# Mutating a nanobody against the RutC family protein BU371

The nanobody in this post covers a mostly helical patch on BU371, a RutC family protein from Gammaproteobacteria. Alanine, isoleucine and tyrosine side chains give the patch a hydrophobic character, while asparagines, glutamates and lysines on the helices and adjoining loops offer hydrogen bonds and charge. Every structure and binding outcome here comes from computation, and none has been measured.

The target sequence: MNHIIETKDAPKPIGPYSQALKIDNFIILSGQIPIDVISNQIPENIAEQTYLVLKNIKLILVHAKFQVHNIIKTTVFTTDLKKINIINEIYKKFFIDNKSNFPARSCVEVQKLPKNVKIEIEAMAFKK

The starting nanobody: QVQLQESGGGTVQPGGSLKLSCSAAPELFSSMKQFGWFRQAPGQEREFVAGIYVKFDVAYYADSVKGRFTISRDNAMNAVYLQMNSVKAEDTAVYYCAARLRINDEDPESTWDYWGQGTQVTVSS

Modelled complex:
Amino acid sequence: MNHIIETKDAPKPIGPYSQALKIDNFIILSGQIPIDVISNQIPENIAEQTYLVLKNIKLILVHAKFQVHNIIKTTVFTTDLKKINIINEIYKKFFIDNKSNFPARSCVEVQKLPKNVKIEIEAMAFKK
Amino acid sequence: QVQLQESGGGTVQPGGSLKLSCSAAPELFSSMKQFGWFRQAPGQEREFVAGIYVKFDVAYYADSVKGRFTISRDNAMNAVYLQMNSVKAEDTAVYYCAARLRINDEDPESTWDYWGQGTQVTVSS
């Protein structure tokens, strides 16, 4: 049976989905958008949005007793692929700072994301 | 009142290296969200070269300098640096340090709040 994961330290779902689902040693996170749980605000620029999305992913993982280095796959959705260089720099620093290799990744440009955000990232993690 | 002050400009041969410095008063330095370097060649508009996000400690660069230039900052010295390596003739310009209170997706000069006076870099044999 799937185990629903939810923490107050990350944004609550804004639709009919769970923050994450855990099965044994495997967890799948819903796509995270850059909502700051304290201020309930979304930064305007894509650099702060990327940082905050990754922070929200980490908060959910840590709550579920995973670590960033357990991430095996990410999918990056952005409304502006021309900004991939800055997205990559922040993304790279996130994994390096958390002592992690880079997971497998897909990156796609989309026309629109929920709440008019510029980036959304989903993640999958596994630990032995 | 001088808020940002560049130094380290000069003449350098093609392929050479030069390090620019930008100093700021402690209160200004501690309140900024981003620092950047711009340059202006004769007859050209001022263009973005490199930026650094203070919160994330992440650098980013214009395509024309990526891999050759490095921006960094030193909190103890309240300074930002531009290490210029493998310089080319087209790098000849006045280089300006800039800072801003808010992060922006784009780097046009109009979005930067504080500027230095500029320092000349000349790449010539």

Residues are numbered sequentially along each chain, without an antibody numbering scheme. At the start, the binder's CDR2 loop lays Tyr53, Phe56, Val58 and Tyr60 against the target's helices, and its CDR3 loop contributes Ile103, Asp105 and Glu106. Each mutant is built from the best binder so far, the working design, and compared with it.

## 1. V58L

With V58L in place, the binder's hold on the target is predicted to loosen sharply. The binder's Val58 rests against Glu89, Ile90 and Lys93 on a target helix, and with leucine there the nanobody can no longer be placed reliably. Leucine is also hydrophobic, but it is longer and branches farther from the backbone, so it may fit this spot poorly. Valine stays.

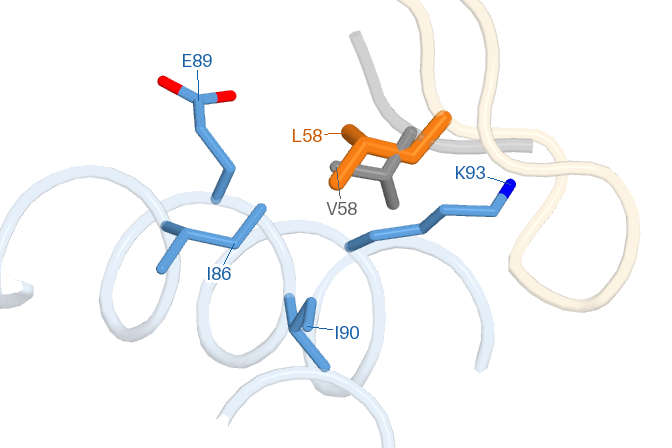
V58L, with the old side chain in gray, the new one in orange, and the target's Ile86, Glu89, Ile90 and Lys93 in blue. The close-ups each come from a single predicted structure, whose polar contacts are dashed; the text counts only contacts that most of the models share.

## 2. Y53F, F56L and E106D

When Y53F, F56L and E106D are made together, predicted affinity increases. In CDR2, Phe53 lies against the target's Ala47 and Ile86 just as tyrosine did. The smaller Leu56 keeps the target's Ala47 and Tyr51 but gives up its Glu48 and Ile90.

In CDR3, Asp106 retains the salt bridge to the target's Lys83 and, being shorter than glutamate, no longer sits close to the target's Asp80. That may relieve repulsion between like charges, though no single mutation can be credited. The binder's framework residue Asp63 also gains a hydrogen bond to the target's Asn85. All three mutations enter the working design.

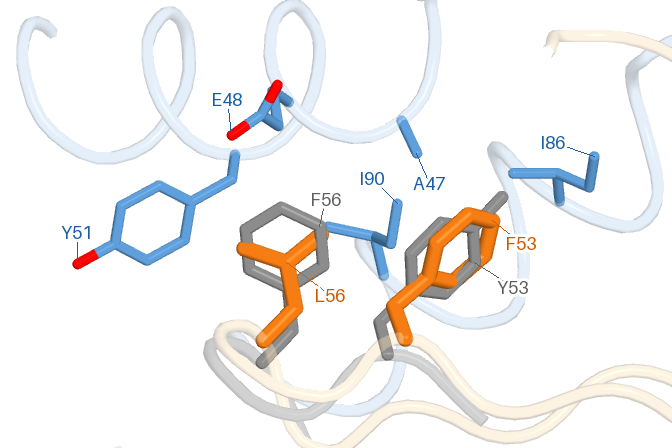
F56L and Y53F beside the target's Ala47, Glu48, Tyr51, Ile86 and Ile90.

## 3. R102N, I103T and D105E

The modelled affinity of the mutant carrying R102N, I103T and D105E sinks far below that of the working design. Replacing Arg102 costs CDR3 a salt bridge to the target's Glu44. The binder's Ile103 lay against the target's Asn45 and Glu48, whereas threonine hydrogen bonds to Asn45 instead.

The binder's Asp105 nestled against the target's Asn45 and Ile46, hydrogen bonded to the Ile46 backbone and paired with Lys118. Here glutamate finds no lasting contact, and the binder's Asp106 also loses the target's Lys83. Much of CDR3's grip seems to unravel, and none of these mutations is kept.

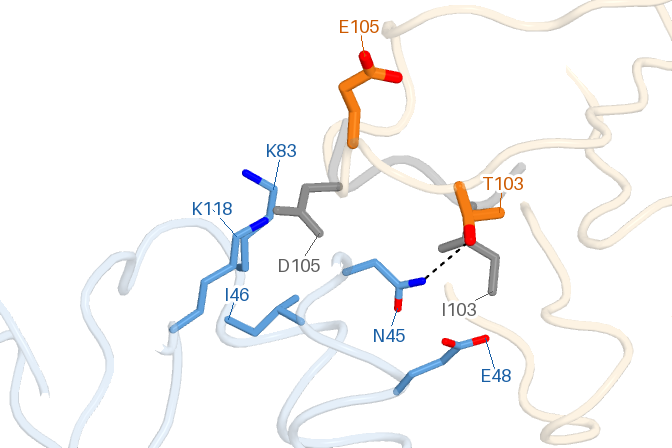
D105E and I103T with the target's Asn45, Ile46, Glu48, Lys83 and Lys118.

## 4. I103L

The predicted interaction between the target and the I103L mutant suffers badly. Leucine touches the same target residues as isoleucine, Asn45 and Glu48. Farther along CDR3, however, Asp105 now presses against the target's Lys118, and Asp106 loses its salt bridge to the target's Lys83. Moving the side chain's branch point may shift the loop enough to disturb its neighbors. The working design keeps isoleucine.

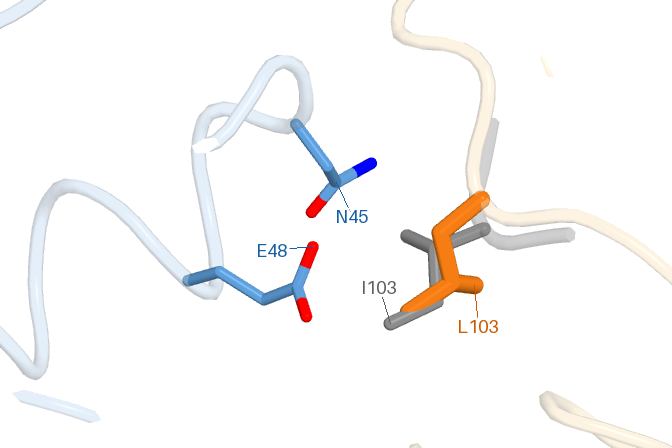
I103L next to the target's Asn45 and Glu48.

## 5. D105R

Once D105R is present, the binder's hold is expected to become much weaker. No trustworthy bound arrangement emerges, so only the old contacts can guide us. Aspartate engaged the target's Ile46 backbone and the positive charge of its Lys118. Arginine would bring a long, positive side chain to that same lysine, plausibly causing both crowding and repulsion. The mutation is dropped.

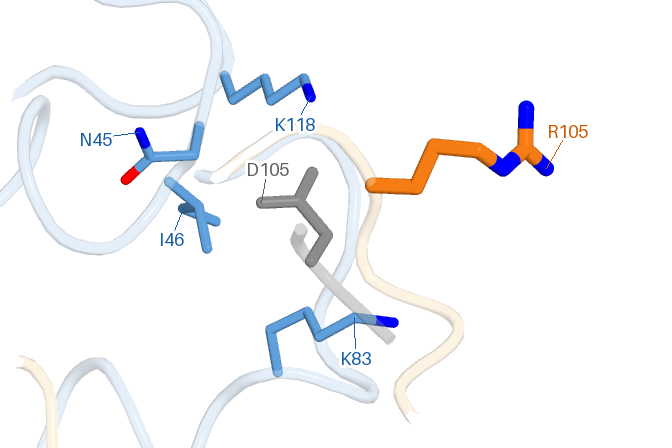
D105R laid onto the earlier design's pose, with the target's Asn45, Ile46, Lys83 and Lys118.

## 6. L56Y, R102A and D105L

With L56Y, R102A and D105L, computed affinity decreases steeply, and the nanobody's position becomes uncertain. Tyrosine adds bulk where the binder's Leu56 met the target's Ala47 and Tyr51. The other two mutations remove the CDR3 charges that paired with the target's Glu44 and Lys118. Losing those pairings could explain the result, but the effects cannot be separated. The working design is unchanged.

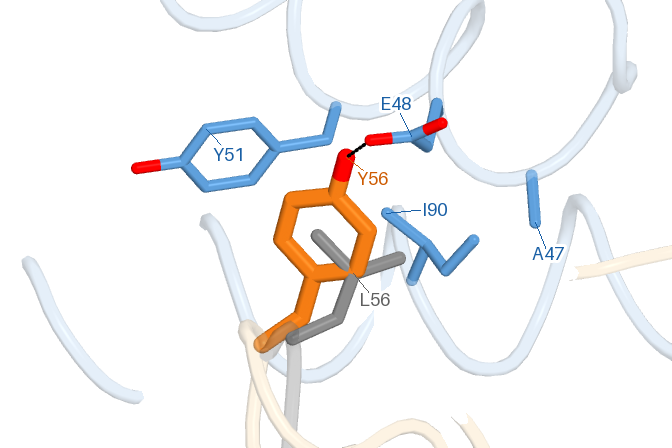
L56Y beside the target's Ala47, Glu48, Tyr51 and Ile90.

## 7. V58E, I103Y and D106W

The mutant combining V58E, I103Y and D106W has a predicted affinity far beneath the working design's. It has no dependable pose, although the old contacts suggest possible problems. V58E puts a negative charge near the target's Glu89, I103Y brings a large ring to the target's Asn45 and Glu48, and D106W removes the acid that paired with the target's Lys83. All three are discarded.

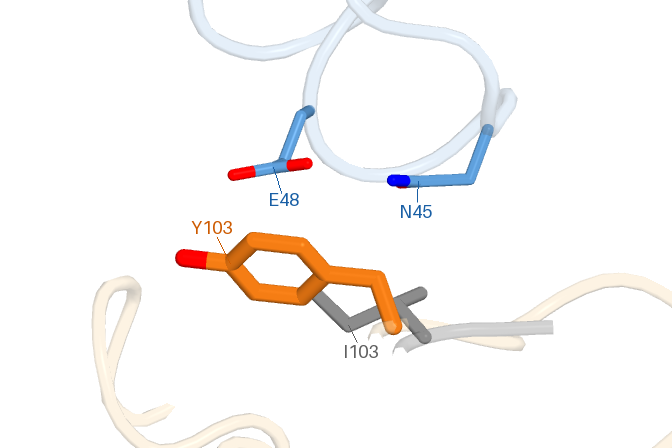
I103Y superimposed on the earlier design's pose, near the target's Asn45 and Glu48.

## 8. F53Y, A59V and D105N

With F53Y, A59V and D105N, the modelled interaction suffers heavily, and no convincing complex forms. F53Y restores the starting tyrosine, which touched the same target residues as phenylalanine. A59V enlarges a CDR2 residue that only grazes the target's Glu89. D105N keeps roughly the shape of aspartate but removes the charge facing the target's Lys118. That makes it a reasonable suspect, though this mutant does not isolate it. Nothing carries forward.

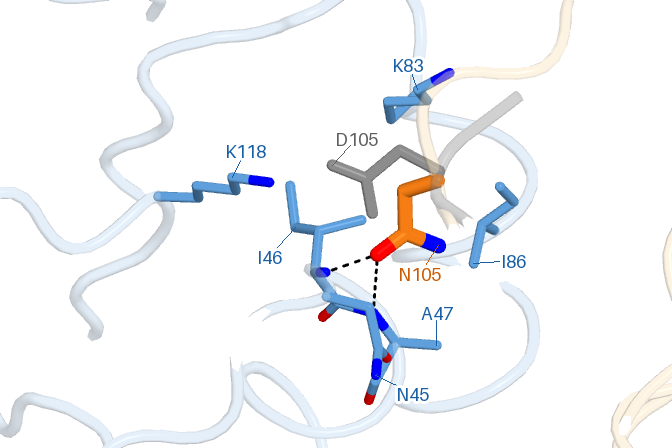
D105N among the target's Asn45, Ile46, Ala47, Lys83, Ile86 and Lys118.

## 9. F53H, L56T and D105N

Given F53H, L56T and D105N, the binder's hold is predicted to slacken greatly. The pose is again too uncertain to read. Histidine and threonine put more polar groups where CDR2 covered the target's Ala47, Tyr51 and Ile86, while asparagine cannot form a salt bridge to the target's Lys118. Both loops may be weakened at once, and the mutant is set aside.

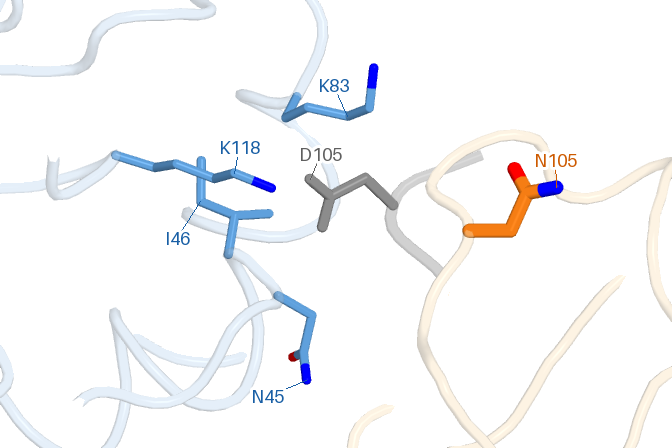
D105N laid onto the earlier design's pose, alongside the target's Asn45, Ile46, Lys83 and Lys118.

## 10. A59G

With A59G, affinity for the target is expected to increase. Alanine and glycine both merely brush the target's Glu89, so the contacts do not explain the gain. Glycine allows more backbone conformations, which might help the binder's neighboring Val58 and Tyr60 settle against the helix. A59G joins the working design.

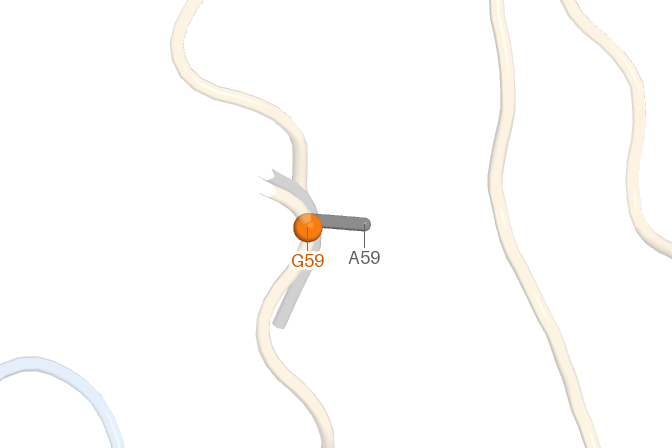
A59G in close-up, with no target residue near enough to be drawn.

## 11. E109P

The E109P mutant's computed affinity rises above that of the working design. This CDR3 position has no persistent contact with the target before or after, so any explanation is indirect. Proline restricts the backbone and may steady the loop, or the loss of a negative charge may help. E109P is carried forward.

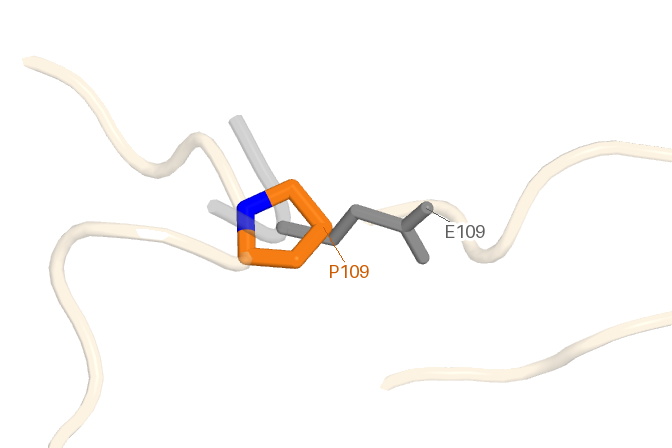
E109P in close-up, with the target too distant to appear.

## 12. D105E

The predicted interaction between the target and the D105E mutant suffers. This time glutamate preserves what aspartate had on the target: contact with Asn45 and Ile46, the hydrogen bond to the Ile46 backbone and the salt bridge to Lys118. It even reaches the target's Lys83. The contacts alone therefore do not account for the loss, though a longer, more flexible side chain may pay more to hold the same geometry. Aspartate stays.

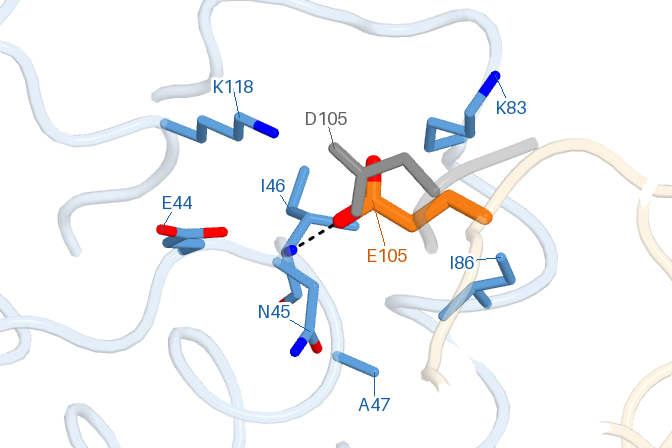
D105E with the target's Glu44, Asn45, Ile46, Ala47, Lys83, Ile86 and Lys118.

## 13. L56M, G59V and D105T

With L56M, G59V and D105T present, the binder's modelled hold loosens. In the working design, Leu56 now touches the target's Ile90 as well as Ala47 and Tyr51, and methionine adds the target's Glu48. Valine at binder position 59 only skims the target's Glu89, as glycine did.

The binder's Thr105 lies against the target's Ile46, Ala47, Lys83 and Ile86, and its backbone hydrogen bonds to Lys83, but the bonds to the target's Ile46 backbone and Lys118 are gone. Elsewhere, the binder's Asp57 gains a salt bridge to the target's Lys93, while framework residues Asp63 and Lys66 lose their hydrogen bonds to the target's Asn85. The new contacts apparently fail to repay the lost ones, and the mutant is not kept.

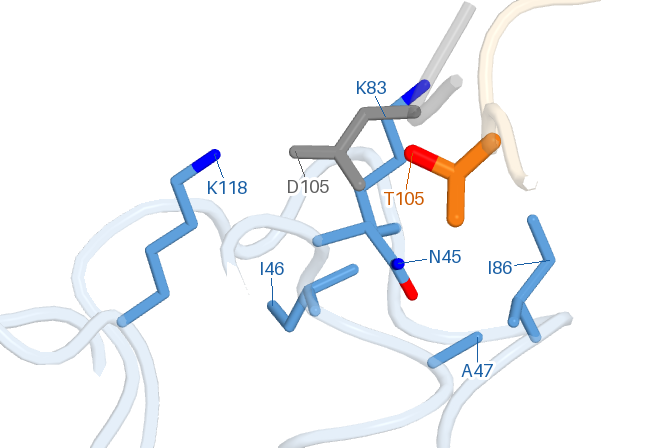
D105T among the target's Asn45, Ile46, Ala47, Lys83, Ile86 and Lys118.

## 14. L101K

With L101K, predicted affinity stays about level. Neither leucine nor lysine at this CDR3 position makes lasting contact with the target, which may be why swapping a hydrophobic side chain for a charged one matters so little. The working design retains leucine.

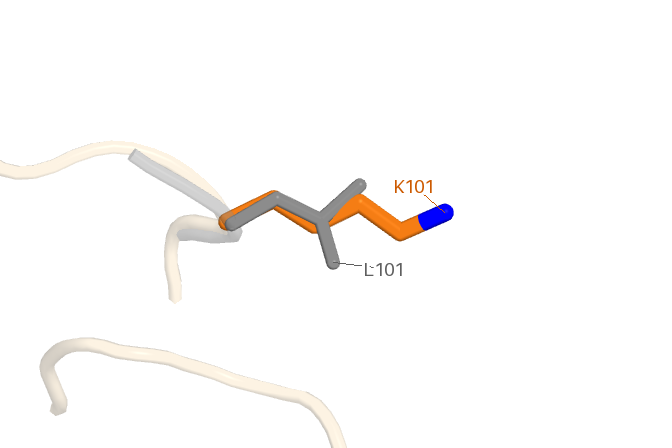
L101K in close-up, with no target residue within drawing range.

## 15. D105S

The D105S mutant's affinity is predicted to fall below the working design's. Serine touches the target's Lys83 but gives up aspartate's contacts with the target's Asn45, Ile46 and Lys118. It is probably too short to make the same hydrogen bond, and it has no charge for the salt bridge. Aspartate remains.

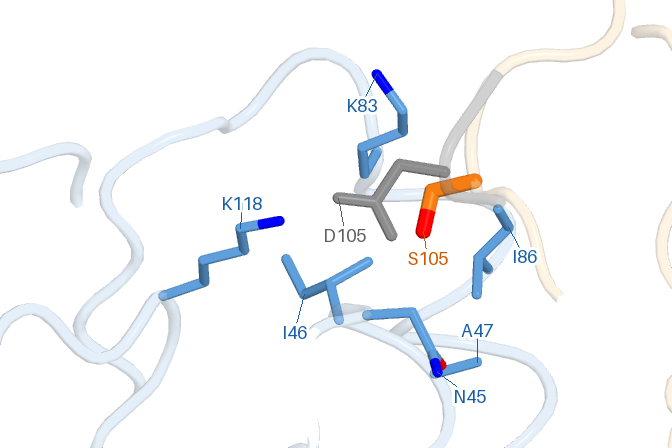
D105S beside the target's Asn45, Ile46, Ala47, Lys83, Ile86 and Lys118.

## The final design

The best design overall comes from mutant 11 and carries Y53F, F56L, A59G, E106D and E109P. It is predicted to bind far better than the starting nanobody, and its interface is modelled with confidence.

Its sequence: QVQLQESGGGTVQPGGSLKLSCSAAPELFSSMKQFGWFRQAPGQEREFVAGIFVKLDVGYYADSVKGRFTISRDNAMNAVYLQMNSVKAEDTAVYYCAARLRINDDDPPSTWDYWGQGTQVTVSS

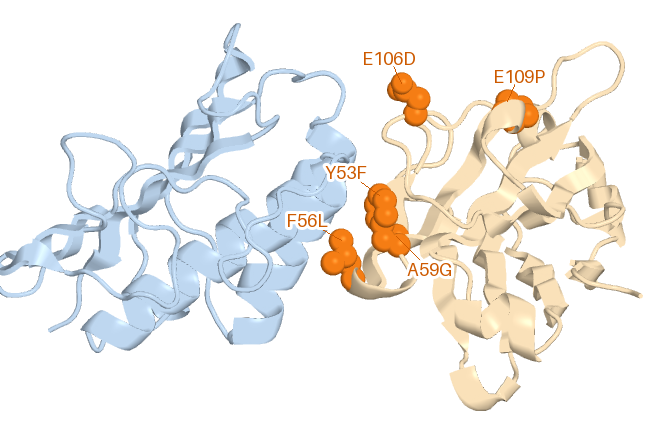
The whole final complex, with the target in pale blue, the binder in pale orange and the side chains that differ from the start as orange spheres.

## What this target wants from a binder

The predictions favor a hydrophobic CDR2 face, with Phe53, Leu56, Val58 and Tyr60 covering the target's Ala47, Tyr51, Ile86 and Ile90. Shape appears to matter too: even leucine is a poor substitute for the binder's Val58 or, in CDR3, Ile103.

They also favor short acidic side chains in CDR3. The binder's Asp105 engages the target's Ile46 backbone and Lys118, and fares better than glutamate, serine or arginine. Its Asp106 pairs with the target's Lys83 while staying clear of the target's Asp80, and framework residues Asp63 and Lys66 hydrogen bond to the target's Asn85. Away from the main contacts, glycine at binder position 59 and proline at 109 are preferred, perhaps for their effects on loop shape.

The changes to avoid, on these predictions, are reshaping the binder's side chains at 58 and 103 and altering the length or charge of its Asp105.